# Designing a minibinder for ATP synthase subunit delta

Our target is ATP synthase subunit delta from a Marinimicrobia bacterium.

Target sequence: MKLDQKAKNYAEALYNVSAKSESEIAVMESLVSICNAIRSNAEFRSFLLSKRITSEQKASATKEAFQESCHPVLSEFMALFEKINFVKILPLIAKYFAQMLANKKDIVNVSADVTSEISDTRKSEIKTLLDQSLGKNSEITFNIVPELIGGIRLRVDNQLVDASISNHLKNMRQELLDA

Starting binder: MTDEELQEYIDIFYKRFKKGGSESLDIMVQVIKAEMDDEDLQRFINMVKDNIEKTKDPEKKKFLKEALKELESLQ

In silico complex, binder last:
Amino acid sequence: MKLDQKAKNYAEALYNVSAKSESEIAVMESLVSICNAIRSNAEFRSFLLSKRITSEQKASATKEAFQESCHPVLSEFMALFEKINFVKILPLIAKYFAQMLANKKDIVNVSADVTSEISDTRKSEIKTLLDQSLGKNSEITFNIVPELIGGIRLRVDNQLVDASISNHLKNMRQELLDA
Amino acid sequence: MTDEELQEYIDIFYKRFKKGGSESLDIMVQVIKAEMDDEDLQRFINMVKDNIEKTKDPEKKKFLKEALKELESLQ
């Protein structure tokens, strides 16, 4: 459907801009807040549907009403459209934006338990080995666990990563110990 | 899209750029990707070129030249 495809394209546009400023989560939270208001507040729906109010005015008033719950990237994005039905399209944008955020599985969040503190050089080596083996970017949190048997323990923390990646990490433990 | 709708985008984009949106051009380029098929994009690029030739405002001319560079990279 053309509206659905347009919403997907807009979500990608908004996501790409948000990613450059590392604000994806904040923008997603803003979309949720505004969409909740669309669902629950008839006056807000009427405001967004008005043809007498420019999109610049709609964006400005939304930013003022939501303050920190409307991220500036989202309000600036809203100000660029004329003749758009925000009541229909913002929930669809939020849906596709959420999928894009979930598909950020190219970044795998890994917890690495180690028995003692390791150098920044060694941390970088572990990241390089993980990234090469996974074919993805990892973000590693190192925790010191002095009682740990085996020298290093790797876990995947993000729930969007499938089980094959978790199994792959278990198999990599030996490679990381030998490096 | 009509020529009037395309010109409206140029006017809106410059107005938002002047208000100091530091990410304004990036957002605008992404919006154009979302709004326009290849035919409308080419018409829009041609209209931006025409606005560059006709405008006497140096700040607007500079903005339109930057925008044109980004828009042509989409082709």
């Amino acid at each position: 459907m053309k509206l659905d495809q347009k919403a997907k394209n807009y979500a990608e546009a908004l996501y790409n801009v948000s990613a450059k400023s590392e604000s994806e989560i904040a923008v997603m939270e803003s979309l949720v807040s505004i969409c909740n208001a669309i669902r629950s507040n008839a006056e807000f729906r009427s405001f967004l549907l008005s043809k007498r109010i420019t999109s610049e005015q709609k964006a400005s008033a939304t930013k003022e009403a939501f303050q920190e719950s409307c991220h500036p990237v989202l309000s600036e994005f809203m100000a660029l459209f004329e003749k758009i039905n925000f009541v229909k399209i913002l929930p669809l944008i939020a849906k596709y934006f959420a999928q894009m955020l979930a598909n950020k599985k190219d970044i795998v969040n890994v917890s690495a338990d180690v028995t003692s503190e390791i150098s920044d050089t060694r941390k970088s080596e572990i990241k390089t080995l993980l990234d090469q083996s996974l074919g993805k970017n990892s973000e590693i949190t190192f925790n010191i666990v002095p009682e740990l048997i085996g020298g290093i323990r790797l876990r995947v923390d993000n729930q969007l990563v499938d089980a094959s990646i978790s199994n792959h990490l278990k198999n990599m433990r030996q490679e990381l110990l030998d490096a | 899209m009509t020529d009037e709708e395309l010109q409206e985008y140029i006017d809106i984009f410059y107005k938002r750029f002047k208000k100091g949106g530091s990410e304004s051009l990036d957002i605008m380029v992404q919006v154009i990707k979302a709004e326009m098929d290849d035919e409308d994009l080419q018409r829009f690029i041609n209209m931006v070129k025409d606005n560059i030739e006709k405008t006497k405002d140096p700040e607007k001319k500079k903005f339109l030249k930057e925008a044109l560079k980004e828009l042509e990279s989409l082709q």

Every structure and outcome we discuss is a prediction, with no measured affinity behind it.

## The binder's second helix

We begin by mutating binder glutamate 23 to alanine. By the model's reckoning, this variant binds about as well as the starting design. Neither side chain makes a lasting contact with the target, so the charge here seems dispensable. The starting sequence remains our working design.

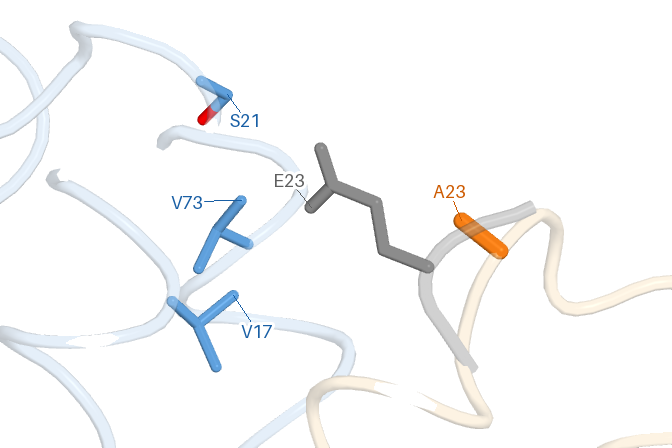
Glutamate 23 to alanine near target Val17, Ser21 and Val73, with the old side chain gray, the new one orange and target residues blue. These views use one predicted model apiece and draw its polar contacts as dashes; some don't hold up in repeat predictions, and the text doesn't count them.

Next comes glutamine 30 to leucine. Swapped into the working design, it severely impairs predicted binding. The glutamine lies against the target's Ala13 and Val17 and hydrogen-bonds to its Asn16. Leucine cannot make that bond, which may be the problem, though the variant has no reliable pose to inspect. We keep glutamine.

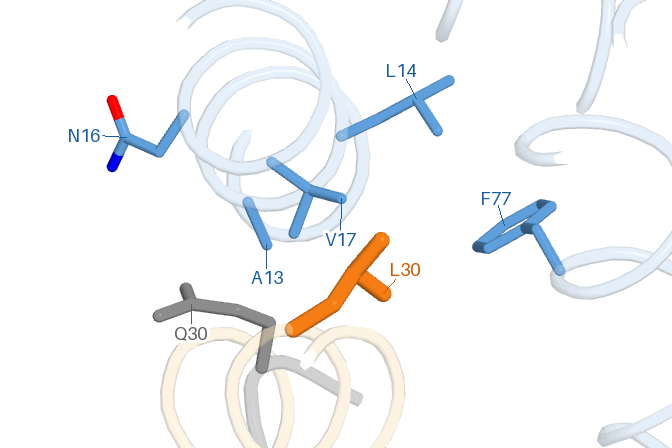
Glutamine 30 to leucine, with target Ala13, Asn16 and Val17.

Now we try glutamate 23 to proline. The computed verdict is reduced binding, and the model cannot place the binder with confidence. Since alanine is tolerated here, we suspect the backbone: proline restricts its geometry and could disturb the second helix. Glutamate stays.

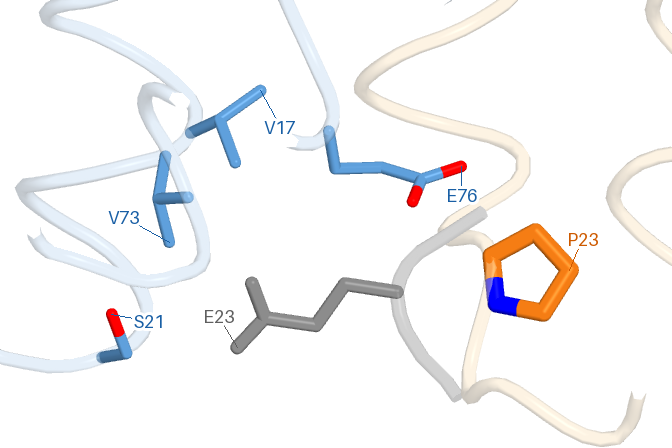
Glutamate 23 to proline, overlaid on the earlier design's pose, near target Val17, Ser21, Val73 and Glu76.

## Around the target's Glu56, Leu80 and Glu82

On the binder's first helix, we change lysine 15 to arginine. This binder is predicted to be a much stronger hit than the working design. Both residues form a salt bridge with the target's Glu56, but arginine's broad guanidinium group may engage it better.

Further along, binder Tyr9 gains contact with target Phe81 and a hydrogen bond to the backbone of target Glu82, while binder Glu5 comes close to that same glutamate. So the benefit may extend beyond the mutated site. Arg15 joins the working design.

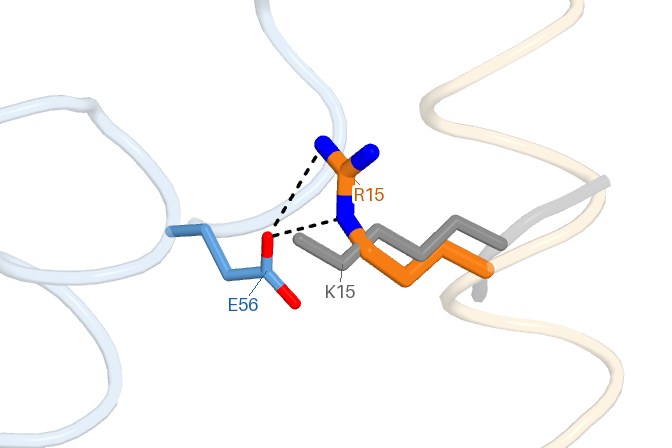
Lysine 15 to arginine, with target Glu56.

The next step is isoleucine 27 to leucine, in the second helix. Introduced into the working design, it produces no net change in predicted binding. Both isomers nestle against the target's Val17, Glu76, Phe77 and Leu80, suggesting that either shape fills this largely hydrophobic site. Binder Tyr9 loses its hydrogen bond and binder Glu35 its contact with target Phe81, at no apparent cost. We retain isoleucine.

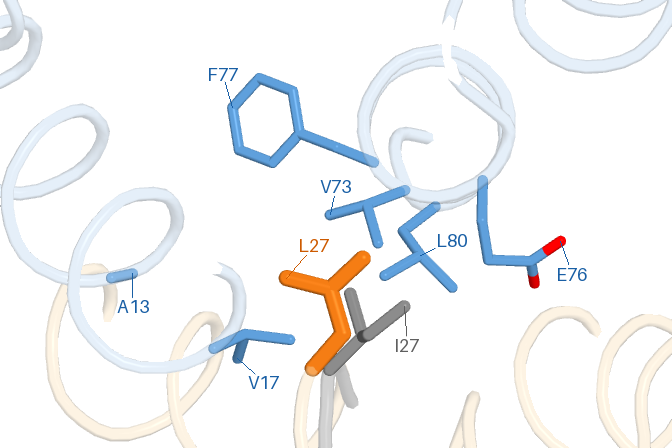
Isoleucine 27 to leucine, among target Val17, Glu76, Phe77 and Leu80.

Back on the first helix, we mutate glutamate 8 to arginine. The model rates this variant a stronger binder than the working design. The glutamate rests against the target's Glu82, putting acid beside acid. Arginine keeps the contact and adds a salt bridge, so complementary charge is the likely explanation. We carry Arg8 forward.

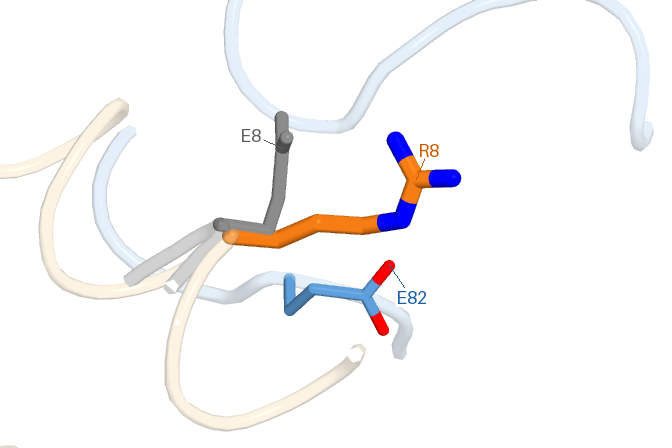
Glutamate 8 to arginine, with target Glu82.

This step combines serine 24 to valine with glutamate 35 to methionine, both in the second helix. Together they boost predicted binding. At binder position 24, a hydrogen bond to the target's Glu76 gives way to packing against it. At position 35, glutamate hydrogen-bonds to target Tyr10 and touches both that ring and target Phe81, whereas methionine retains only Phe81. Binder Val31 also loses touch with target Leu80.

Nonpolar side chains may suit these spots by being easier to strip of water, but we cannot credit either mutation individually. Both enter the working design.

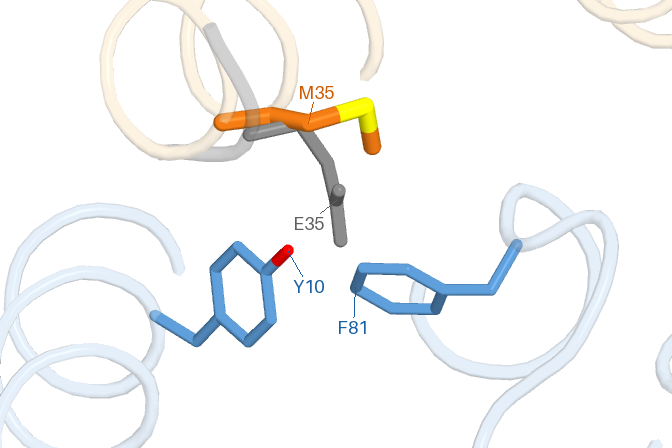
Glutamate 35 to methionine, with target Tyr10 and Phe81.

## The middle of the first helix

What about phenylalanine 13 to lysine? The predicted verdict is sharply reduced binding. The binder's aromatic ring sits against the target's Leu80, and with lysine the model finds no dependable arrangement of the complex. A charge probably fits badly in this greasy setting, and it might also unsettle the binder's own fold. Phenylalanine stays.

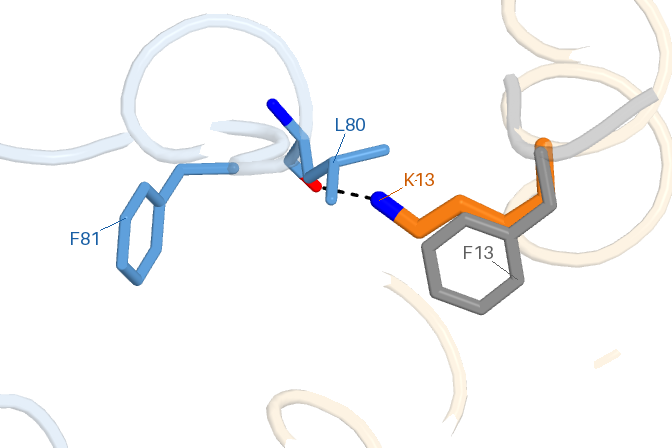
Phenylalanine 13 to lysine, with target Leu80 and Phe81.

We turn to arginine 16 to lysine. The resulting binder is a far weaker hit in the prediction. Arginine forms salt bridges with the target's Glu56 and Glu76, while fitting against both of them and against Ala79 and Leu80.

Lysine preserves the salt bridges and the contacts with Ala79 and Leu80, but loses the packing against the glutamates. Binder Val24 also parts from target Glu76. These modest differences hardly explain so large a drop, though arginine's flat, wide tip may fit in a way that charge alone cannot replace. We keep arginine.

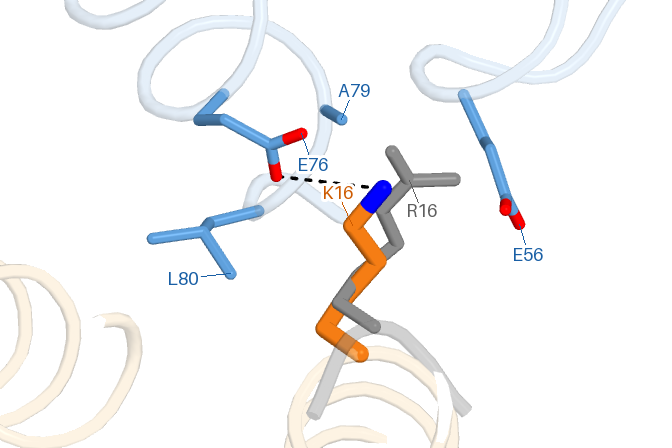
Arginine 16 to lysine, with target Glu56, Glu76, Ala79 and Leu80.

At the same position, we try arginine 16 to valine. This mutation produces a large loss in computed binding. Valine still touches the target's Glu56, Ala79 and Leu80, but the salt bridges disappear. Binder Ile27 exchanges target Glu76 for Leu14, and binder Val31 regains target Leu80. Taking lysine and valine together, we infer that the site needs arginine's shape as well as its charge, and Arg16 remains.

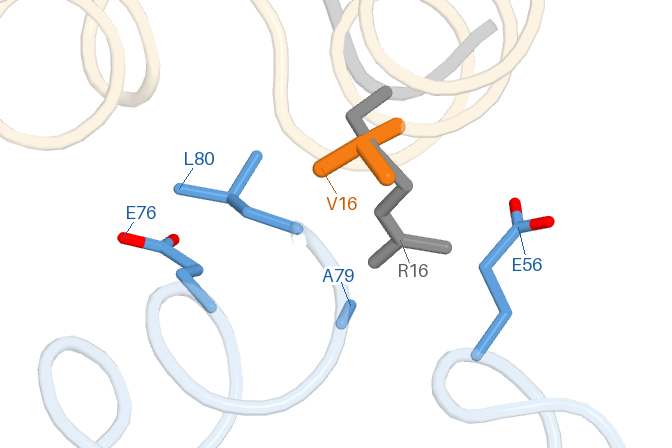
Arginine 16 to valine, with target Glu56, Glu76, Ala79 and Leu80.

## Along the target's residues 76 to 82

Near the start of the first helix, we change glutamate 5 to glutamine. By the model's reckoning, the variant is as good a binder as the working design. The glutamate sits near the like charge of the target's Glu82, which neutral glutamine only grazes. Binder Arg15 gains packing against target Glu56. Any repulsion here seems minor, perhaps because binder Arg8 offsets it. We leave Glu5 in place.

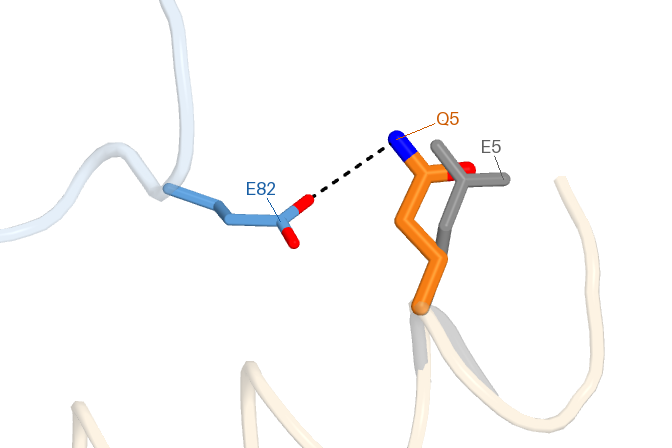
Glutamate 5 to glutamine, with target Glu82.

Then comes isoleucine 12 to leucine. The swap leaves predicted binding essentially unaltered. Both side chains meet the target's Leu80, but leucine touches target Glu56 in place of Glu82, and binder Lys19 loses its salt bridge to Glu56. The shared hydrophobic contact may be what counts. Isoleucine stays.

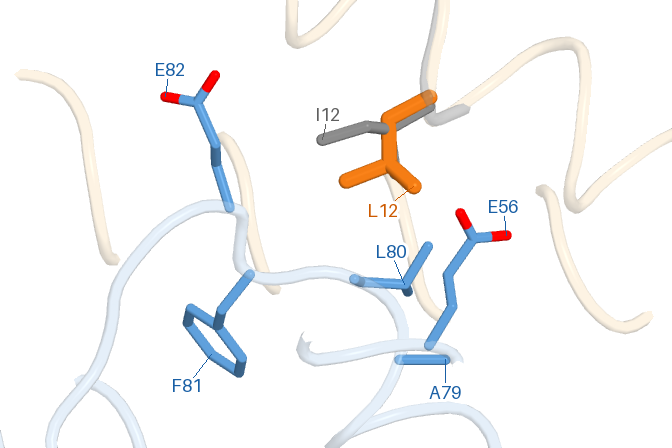
Isoleucine 12 to leucine, with target Glu56, Leu80 and Glu82.

In the second helix, we mutate methionine 28 to alanine. The model's verdict is roughly unchanged binding. Methionine leans on the target's Leu80, which alanine scarcely reaches. Other binder side chains already surround that leucine, which may make this contact expendable. The working design keeps methionine.

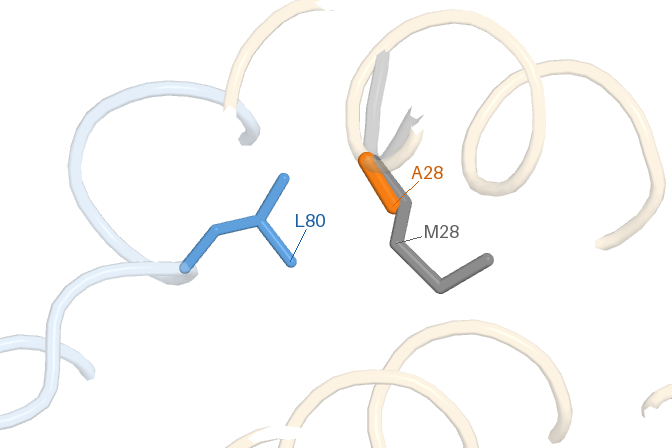
Methionine 28 to alanine, with target Leu80.

Now take glycine 20 to alanine, at the end of the first helix. This binder is predicted to be a comparable hit to the working design. Glycine has no persistent target contact, and the added methyl just brushes the target's Glu76. Binder Val31 picks up target Leu80, while binder Arg16 loses its packing against Glu76 but keeps the salt bridge. There seems to be room for a methyl but little to gain, and we retain glycine.

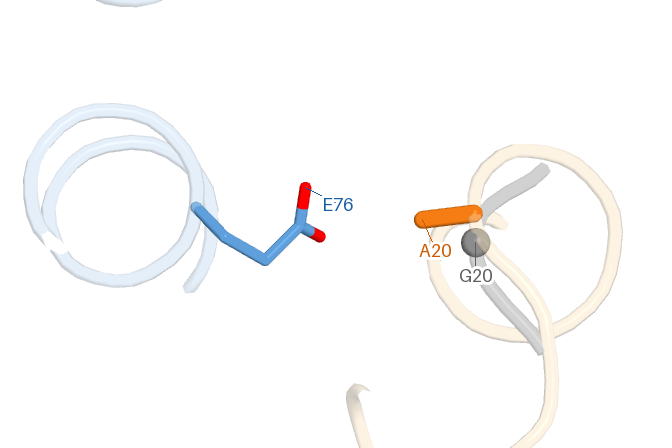
Glycine 20 to alanine, with target Glu76.

Here we pair tyrosine 9 to methionine, in the first helix, with methionine 28 to alanine. Introduced together, they produce a loss in predicted binding. The tyrosine rests against the target's Phe81 and Glu82 and hydrogen-bonds to the backbone of Glu82, whereas its replacement holds no lasting contact. Binder Ala28 again only skims target Leu80. Around target Glu56, binder Arg15 gains packing and binder Lys19 loses its salt bridge.

Because the alanine mutation is neutral alone, losing tyrosine is the likelier cause, though the mutations could interact. We adopt neither.

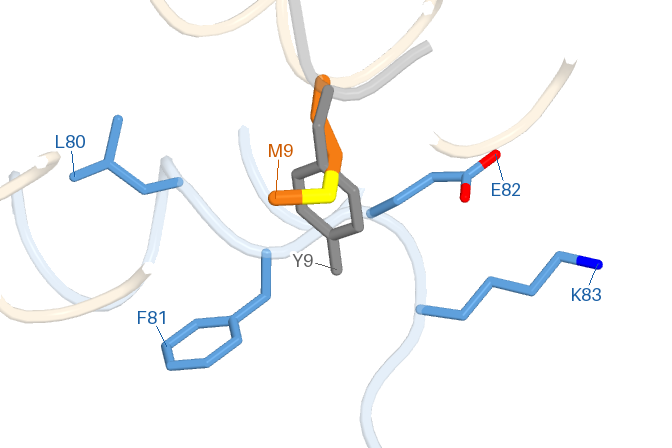
Tyrosine 9 to methionine, with target Leu80, Phe81, Glu82 and Lys83.

Returning to the second helix, we try valine 31 to isoleucine. The model puts this variant about level with the working design. Both residues contact the target's Phe77 and Phe81, and the larger isoleucine also reaches its Leu80. Binder Val24 gains Leu80 too, but binder Met35 loses target Phe81, so the changes may cancel. Valine stays.

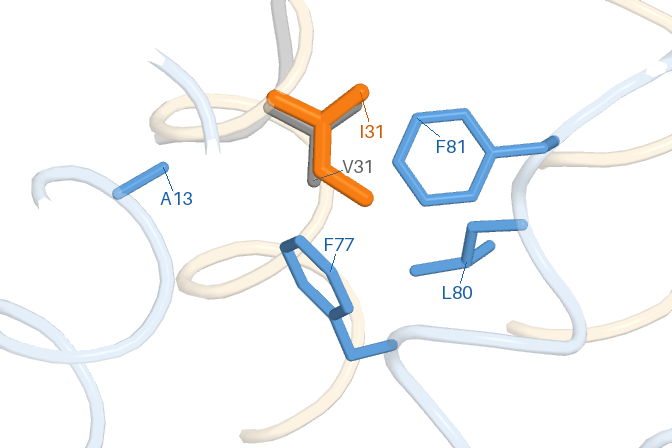
Valine 31 to isoleucine, with target Phe77, Leu80 and Phe81.

## The whole interface

Our best design carries four mutations: lysine 15 to arginine, glutamate 8 to arginine, serine 24 to valine and glutamate 35 to methionine. It is predicted to bind far better than the starting design, with a confidently modelled interface.

Final binder: MTDEELQRYIDIFYRRFKKGGSEVLDIMVQVIKAMMDDEDLQRFINMVKDNIEKTKDPEKKKFLKEALKELESLQ

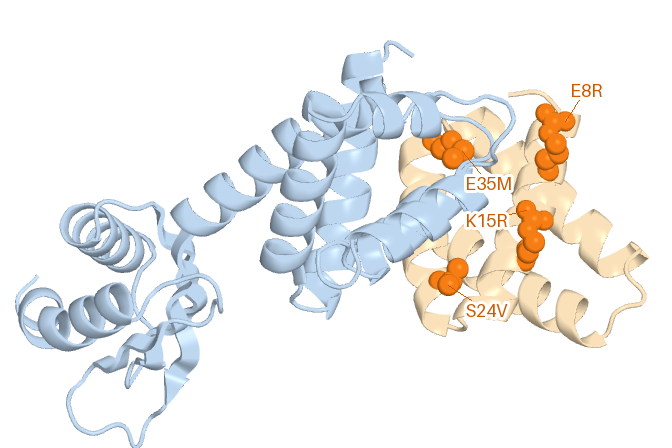
The final complex, with the target pale blue, the binder pale orange and side chains that differ from the start as orange spheres.

So what does this target want? The predictions favor a hydrophobic center, with binder Ile12, Phe13, Ile27 and Val31 covering the patch formed by target Val17, Phe77, Leu80 and Phe81. Similar aliphatic residues are tolerated at binder positions 12, 27 and 31, and position 28 can shrink to alanine. Binder Val24 and Met35 are favored as a pair.

Around that center, the predictions favor arginines facing the target's acids: binder Arg8 at Glu82, Arg15 at Glu56, and Arg16 between Glu56 and Glu76. They also support keeping binder Gln30 beside target Asn16, and probably binder Tyr9 against the target's Phe81–Glu82 loop.

On the binder, they argue against a charged lysine at 13, proline at 23, leucine at 30, and lysine or valine at 16. At positions 15 and 16, positive charge alone appears insufficient: the predictions favor arginine specifically.